# Mutating a nanobody against a Thermoprotei 4Fe-4S domain protein

The nanobody covered a face of β-strands, and the loops bordering it, on a 4Fe-4S domain-containing protein from Thermoprotei. This surface mixed charged side chains with leucines, threonines and a tyrosine. All structures and outcomes here were computed, and none was tested experimentally.

Target sequence: MKAGIVNDFKIRVTSSKCPLPRFSITIEALSPEPLGDAVKILAFKFPPSKAIYSQEQRAVTLRIFDRMIGIYENGLITFCAENLEEAKNLLKKIVKIIREAQKEAIVKGVPDIRELEKWSKLNPLELYNYLPKANCGKCGEKTCIAFAAKVLSGEKKLEDCNLLRENKYSNLVKKMIEKYGNRIVEALGWKKITY

Starting nanobody: QVQLVESGGGLVQAGGSLRLACIASGRTSSLYAMAWFRQAPGKEREFVAAIRLSFGLQYYGESVKGRFTISRDNAKNTVYLQMNRLKPEDTAVYFCAATDIPGLKLRSESFYNFWGQGTQVTVSS

Residues are numbered sequentially along each chain, without an antibody numbering scheme. Each design was made from, and compared with, the best one so far, called the parent. Mutations always refer to the nanobody.

## Design 1: S54L+F55E+L57W+R107T

In CDR2, S54 made a backbone hydrogen bond with target R12, F55 lay against target K10, R12, E28, A29 and L30, and L57 rested on target L30 and L76. In CDR3, R107 touched and hydrogen-bonded to target E56 and Q57.

The design scored below the parent and was dropped. It could not be placed reliably on the target, so its contacts were unknown. Disturbing both loops at once may have removed too much support, but no single mutation could be blamed.

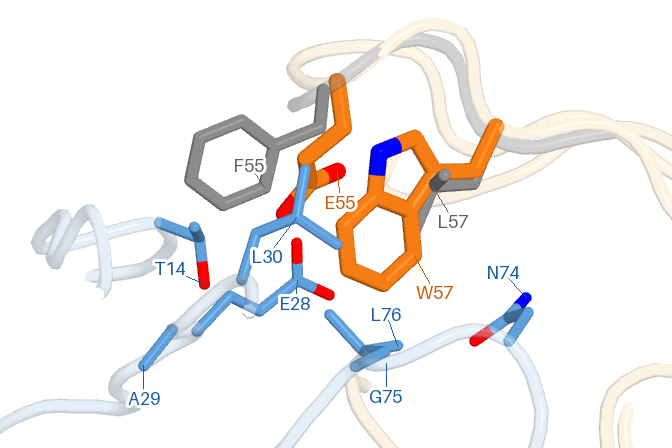
F55E and L57W laid onto the parent's pose near target E28, L30 and L76, with old side chains in gray, new ones in orange and target residues in blue. Only one of the repeated predictions is pictured each time, with dashes for its possible hydrogen bonds; the discussion ignores those that don't recur across predictions.

## Design 2: D100Y+K105V

Both positions lay in CDR3, where D100 formed a salt bridge with target K17 and K105 leaned against target Q57.

The result was expected to be a much weaker binder, and the parent stayed. No dependable binding geometry emerged. Tyrosine cannot supply the negative charge that paired with K17, a plausible cause, although K105V may also have contributed.

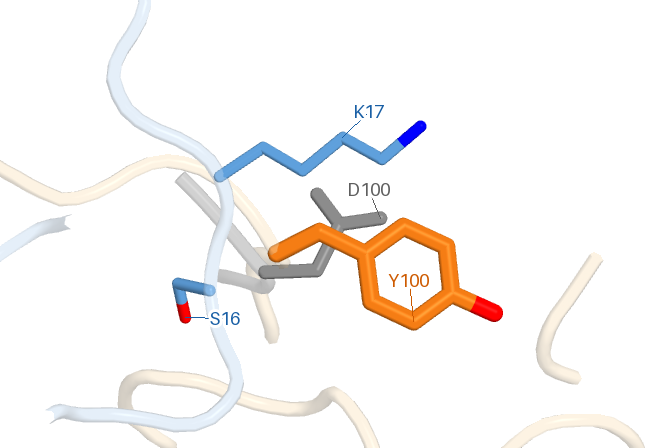
D100Y beside target S16 and K17.

## Design 3: P102A

P102, in CDR3, sat against target K17 and T26.

The modelled interface improved, and this design became the parent. A102 kept the T26 contact and formed a backbone-to-backbone hydrogen bond with K17. Unlike proline, alanine has a backbone NH and no ring to restrict it, which probably let the loop pair more closely with the target's main chain.

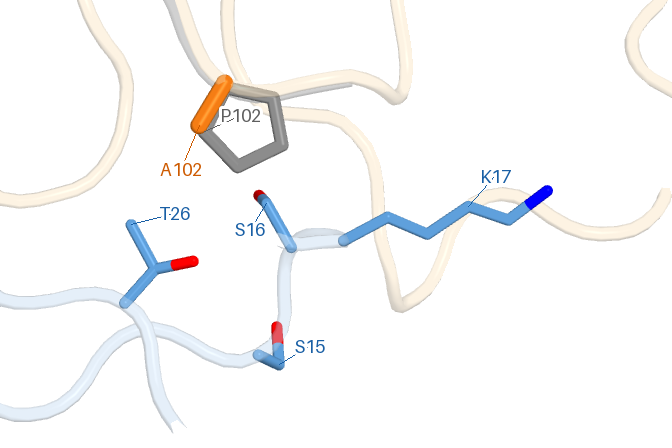
P102A with target S15, S16, K17 and T26.

## Design 4: S29H+R52W

S29, in CDR1, only grazed target S15. R52, in CDR2, formed a salt bridge with target E28, hydrogen-bonded to Y72 and touched L76.

This pair scored far below the parent and was discarded, with its position on the target uncertain. A rigid tryptophan may have fitted poorly beside E28 and offered it no good polar partner, though the histidine's share could not be separated.

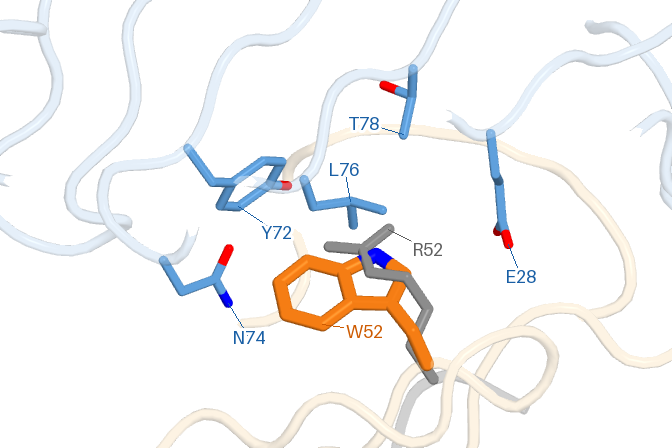
R52W among target E28, Y72, L76 and T78.

## Design 5: F55E+D100R+K105E+S108Y

F55 covered the target patch from K10 and R12 to L30, and D100 held target K17 through a salt bridge and a backbone hydrogen bond. K105 touched target Q57, while S108, also in CDR3, brushed E56 and Q57.

The modelled interface deteriorated sharply, leaving no trustworthy pose, and the parent was kept. Arginine at 100 would face another positive charge, and glutamate at 55 would put an acid near target E28 in place of a broad ring. Either could have hurt, as could the other two mutations.

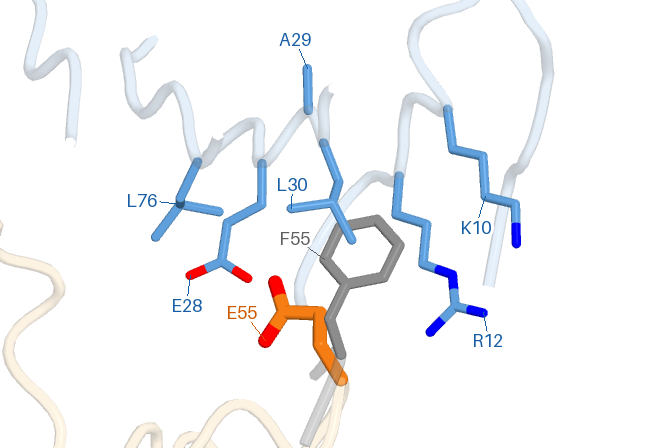
F55E laid onto the parent's pose, with target K10, R12, E28, L30 and L76.

## Design 6: I101Q

I101, in CDR3, made only glancing contact with target K17.

The mutant was expected to be a weaker binder and was not kept. Q101 touched K17 just as lightly, so the contacts did not explain the decline.

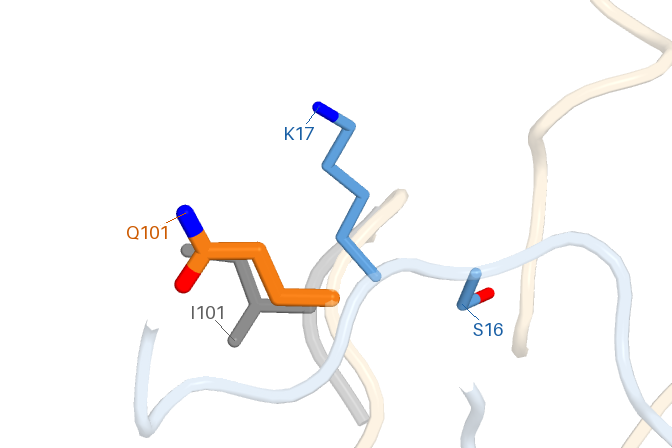
I101Q next to target S16 and K17.

## Design 7: R52N+L104T

R52 reached target E28, Y72 and L76. L104, in CDR3, lay against target T61 and Y72, with a backbone hydrogen bond to the latter.

The design scored above the parent and replaced it. N52 hydrogen-bonded to E28, giving up the salt bridge and arginine's other contacts. T104 kept the backbone bond to Y72, nestled against G70 and Y72, and added a hydrogen bond to T61.

Nearby, nanobody S54 gained contact with target E28, F55 with L76 and Y59 with Y72, while K105 drew away from Q57. Two shorter polar side chains may have let the loops settle closer, though this design could not divide the credit.

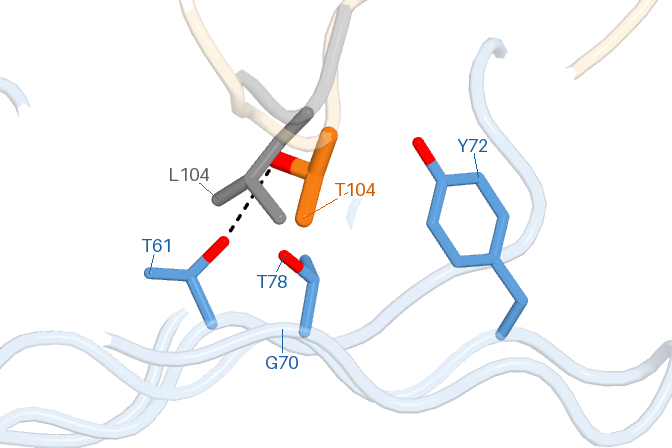
L104T with target T61, G70, Y72 and T78.

## Design 8: K105R+S108E

K105 now only skimmed target Q57 and Y72, whereas S108 hydrogen-bonded to Q57.

Predicted binding was much weaker, so the parent stood. R105 remained as peripheral as the lysine. E108 lost the hydrogen bond and brought its negative charge close to target E56, making it the likelier cause of the two.

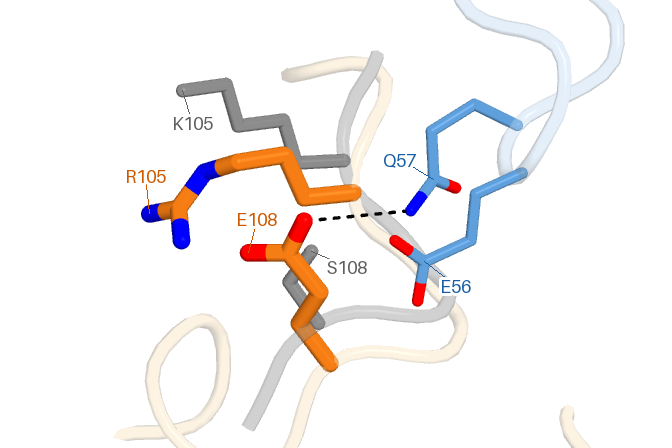
S108E and K105R near target E56 and Q57.

## Design 9: I101Q

In the current parent, I101 rested against both target K17 and P19.

The modelled interface deteriorated, and the mutation was set aside. Q101 kept only a faint contact with K17. In this setting, isoleucine's branched hydrocarbon seemed to suit the proline ring and lysine stem better than a flexible amide did.

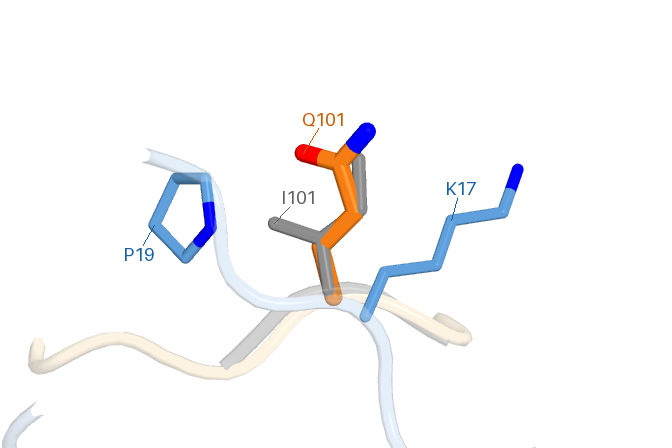
I101Q beside target K17 and P19.

## Design 10: S54T+F55Q

S54 touched target E28 and bonded to R12 through the backbone. F55 spanned target K10, R12, E28, A29, L30 and L76.

The design fell far below the parent, had no well-defined pose and was dropped. Glutamine probably could not replace a flat ring lying across leucines and the stems of charged side chains. Threonine's extra methyl group may also have crowded position 54.

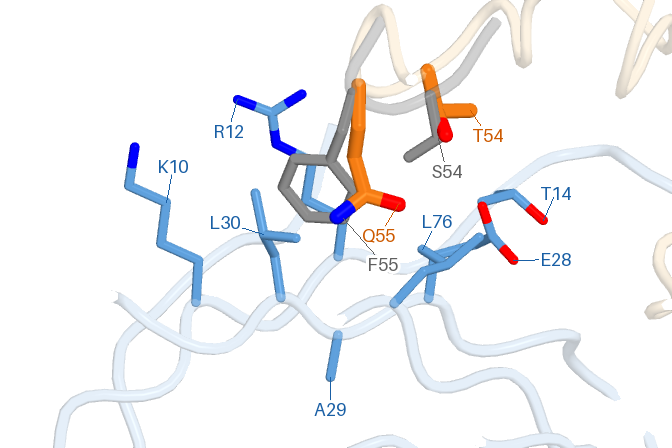
F55Q and S54T laid onto the parent's pose, with target R12, E28, L30 and L76.

## Design 11: N52M+L106G

N52 hydrogen-bonded to target E28. L106, in CDR3, lay against target Y72 and made a backbone hydrogen bond with Q57.

This was expected to be a far weaker binder, and the parent remained. M52 lost the E28 bond and hardly reached Y72 and L76, and nanobody S54 also lost touch with E28. G106 kept the backbone bond but had no side chain to offer Y72. Both losses, along with glycine's added flexibility, could have mattered.

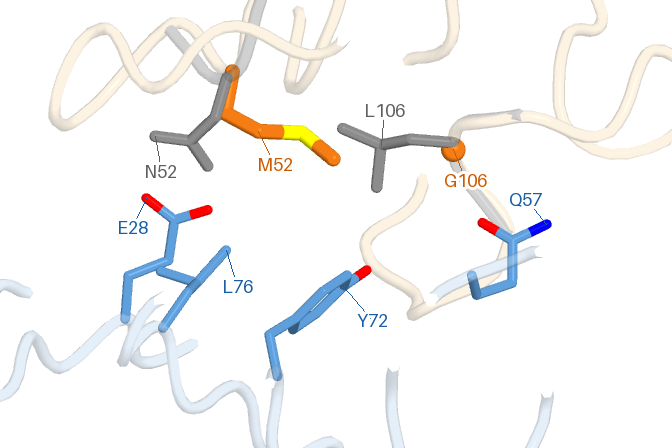
L106G and N52M with target E28, Q57, Y72 and L76.

## Design 12: S108T

The starting point was S108 and its hydrogen bond to target Q57.

The design scored about level with the parent, which was retained. T108 made the same bond, suggesting that the hydroxyl did the work and the added methyl was simply tolerated.

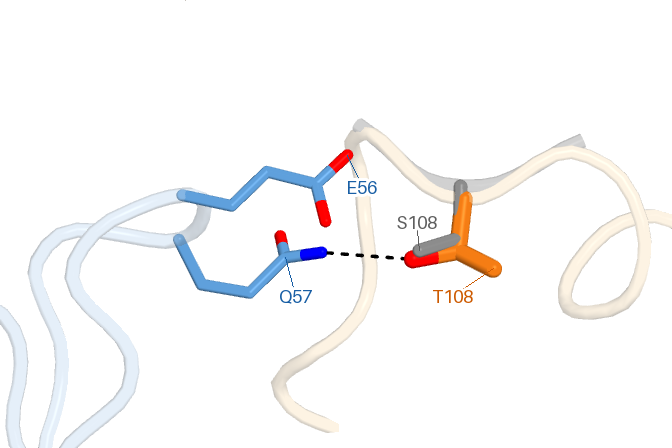
S108T near target E56 and Q57.

## Design 13: Q58T+T99V+I101Q+L106T

Q58 in CDR2 and T99 in CDR3 had no consistent contact with the target. I101 touched target K17 and P19, and L106 touched Y72 and bonded to Q57 through the backbone.

The combination was expected to be a stronger binder and became the parent. T58 and V99 stayed clear of the target, and Q101 touched P19. T106 kept the Q57 bond and gained two kinds of hydrogen bond to Y72, through backbone and side chain.

Nanobody Y32, in CDR1, and A102 both gained contact with target T78. However, Y32 lost its hydrogen bond to E28, both it and nanobody S30 let go of target S16, and framework K76 approached the like-charged target R12. The new Y72 bonds offered a plausible explanation for the gain, but L106T was not tested alone. I101Q, unfavorable twice by itself, may have been carried by the others or helped by the new context.

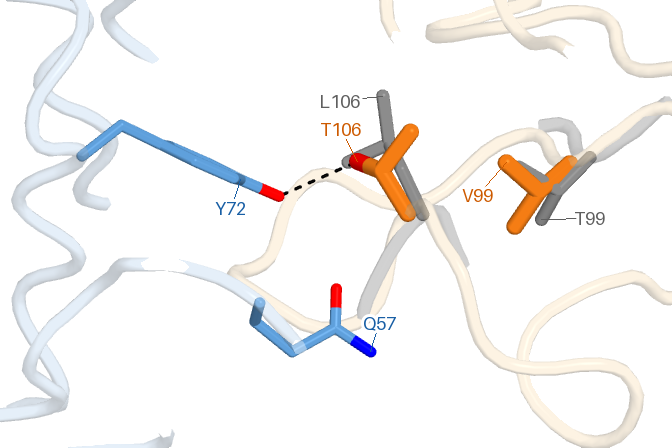
L106T and T99V, with target Q57 and Y72.

## Design 14: N52R

N52 held one hydrogen bond to target E28, and this mutation restored the starting residue.

The modelled interface deteriorated markedly, so asparagine stayed. R52 regained its salt bridge to E28, hydrogen bond to Y72 and contact with L76. CDR1 recovered its links to target S16 and E28, and nanobody K76 moved away from R12. Yet Y32 lost target T78, and F55 lost L76.

Counting interactions would have favored arginine. Its bulk may instead have kept neighboring residues from seating well, and this single mutation showed that asparagine was preferred in this parent.

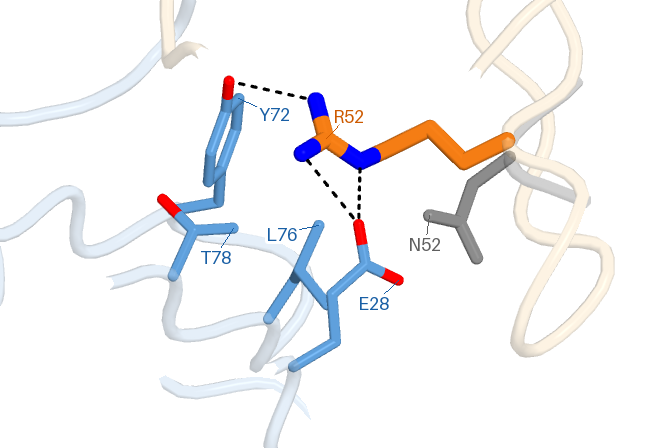
N52R among target E28, Y72, L76 and T78.

## Design 15: S54W

The small S54 made a backbone hydrogen bond with target R12.

The mutant scored far below the parent and was discarded, with no reliable placement on the target. Although the bond used the backbone, tryptophan probably needed more room than this close approach allowed. That fitted the declines in designs carrying leucine or threonine here.

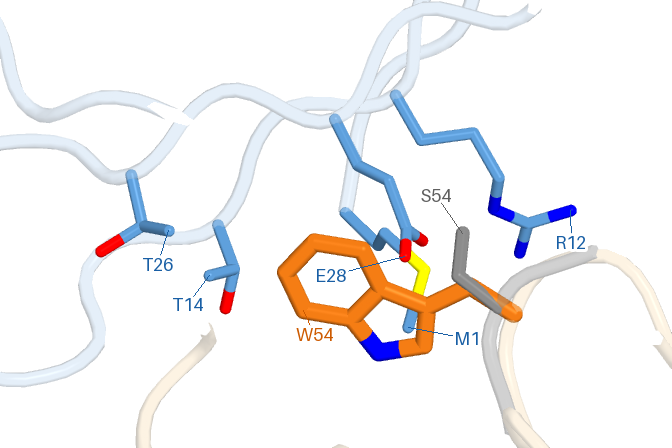
S54W near target R12, T14, T26 and E28.

## Design 16: Y59P

Y59, in CDR2, lay against target Y72 and hydrogen-bonded to N74.

The design was expected to bind much more weakly and was not kept. P59 made no lasting target contact. Nanobody A102 also lost target T78, and T106 lost a hydrogen bond to Y72. Renewed contacts from Y32 and S54 did not compensate. Losing both ring and hydroxyl was the likely cause, perhaps worsened by proline distorting the backbone.

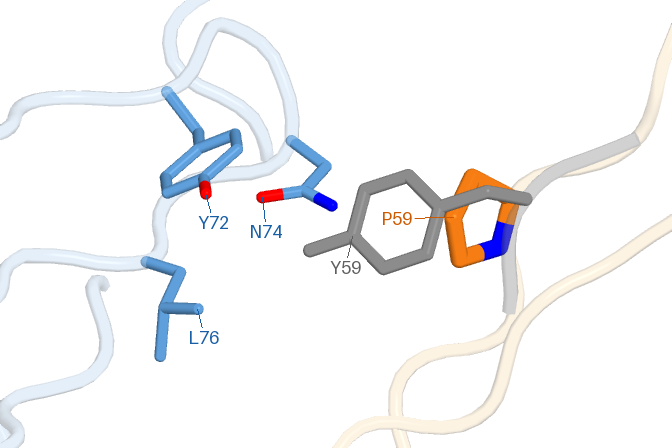
Y59P with target Y72, N74 and L76.

## The resulting nanobody

Design 13 was the best overall, carrying R52N+Q58T+T99V+I101Q+P102A+L104T+L106T. It scored far above the starting nanobody, and its interface was predicted with confidence.

Final sequence: QVQLVESGGGLVQAGGSLRLACIASGRTSSLYAMAWFRQAPGKEREFVAAINLSFGLTYYGESVKGRFTISRDNAKNTVYLQMNRLKPEDTAVYFCAAVDQAGTKTRSESFYNFWGQGTQVTVSS

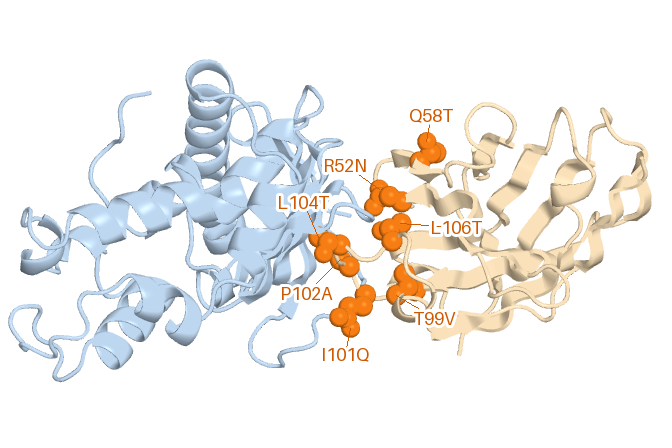
The final complex, with the target in pale blue, the nanobody in pale orange and side chains that differ from the start as orange spheres.

## What this target wants from a binder

In CDR2, the predictions favored a compact polar N52 facing target E28, a small S54 beside R12, and an aromatic Y59 reaching Y72 and N74. F55 and L57 supplied nonpolar cover for target L30 and L76, although they were changed only alongside other positions.

In CDR3, the favored designs kept an acidic D100 at target K17 and a small, non-proline residue at 102. Threonines at 104 and 106, each introduced with other mutations, hydrogen-bonded to target T61 and Y72 respectively. R107 held target E56 and Q57, and either serine or threonine at 108 offered Q57 a hydroxyl.

The predictions argued against bulk at 52 or 54, proline at 59 and glutamine at 101 as a lone change. With less certainty, they also disfavored polar replacements for F55, losing the acid at 100, glycine at 106 and an acid at 108 beside target E56. Overall, they favored short hydrogen-bonding side chains alongside the existing aromatic contacts, even at the cost of a salt bridge.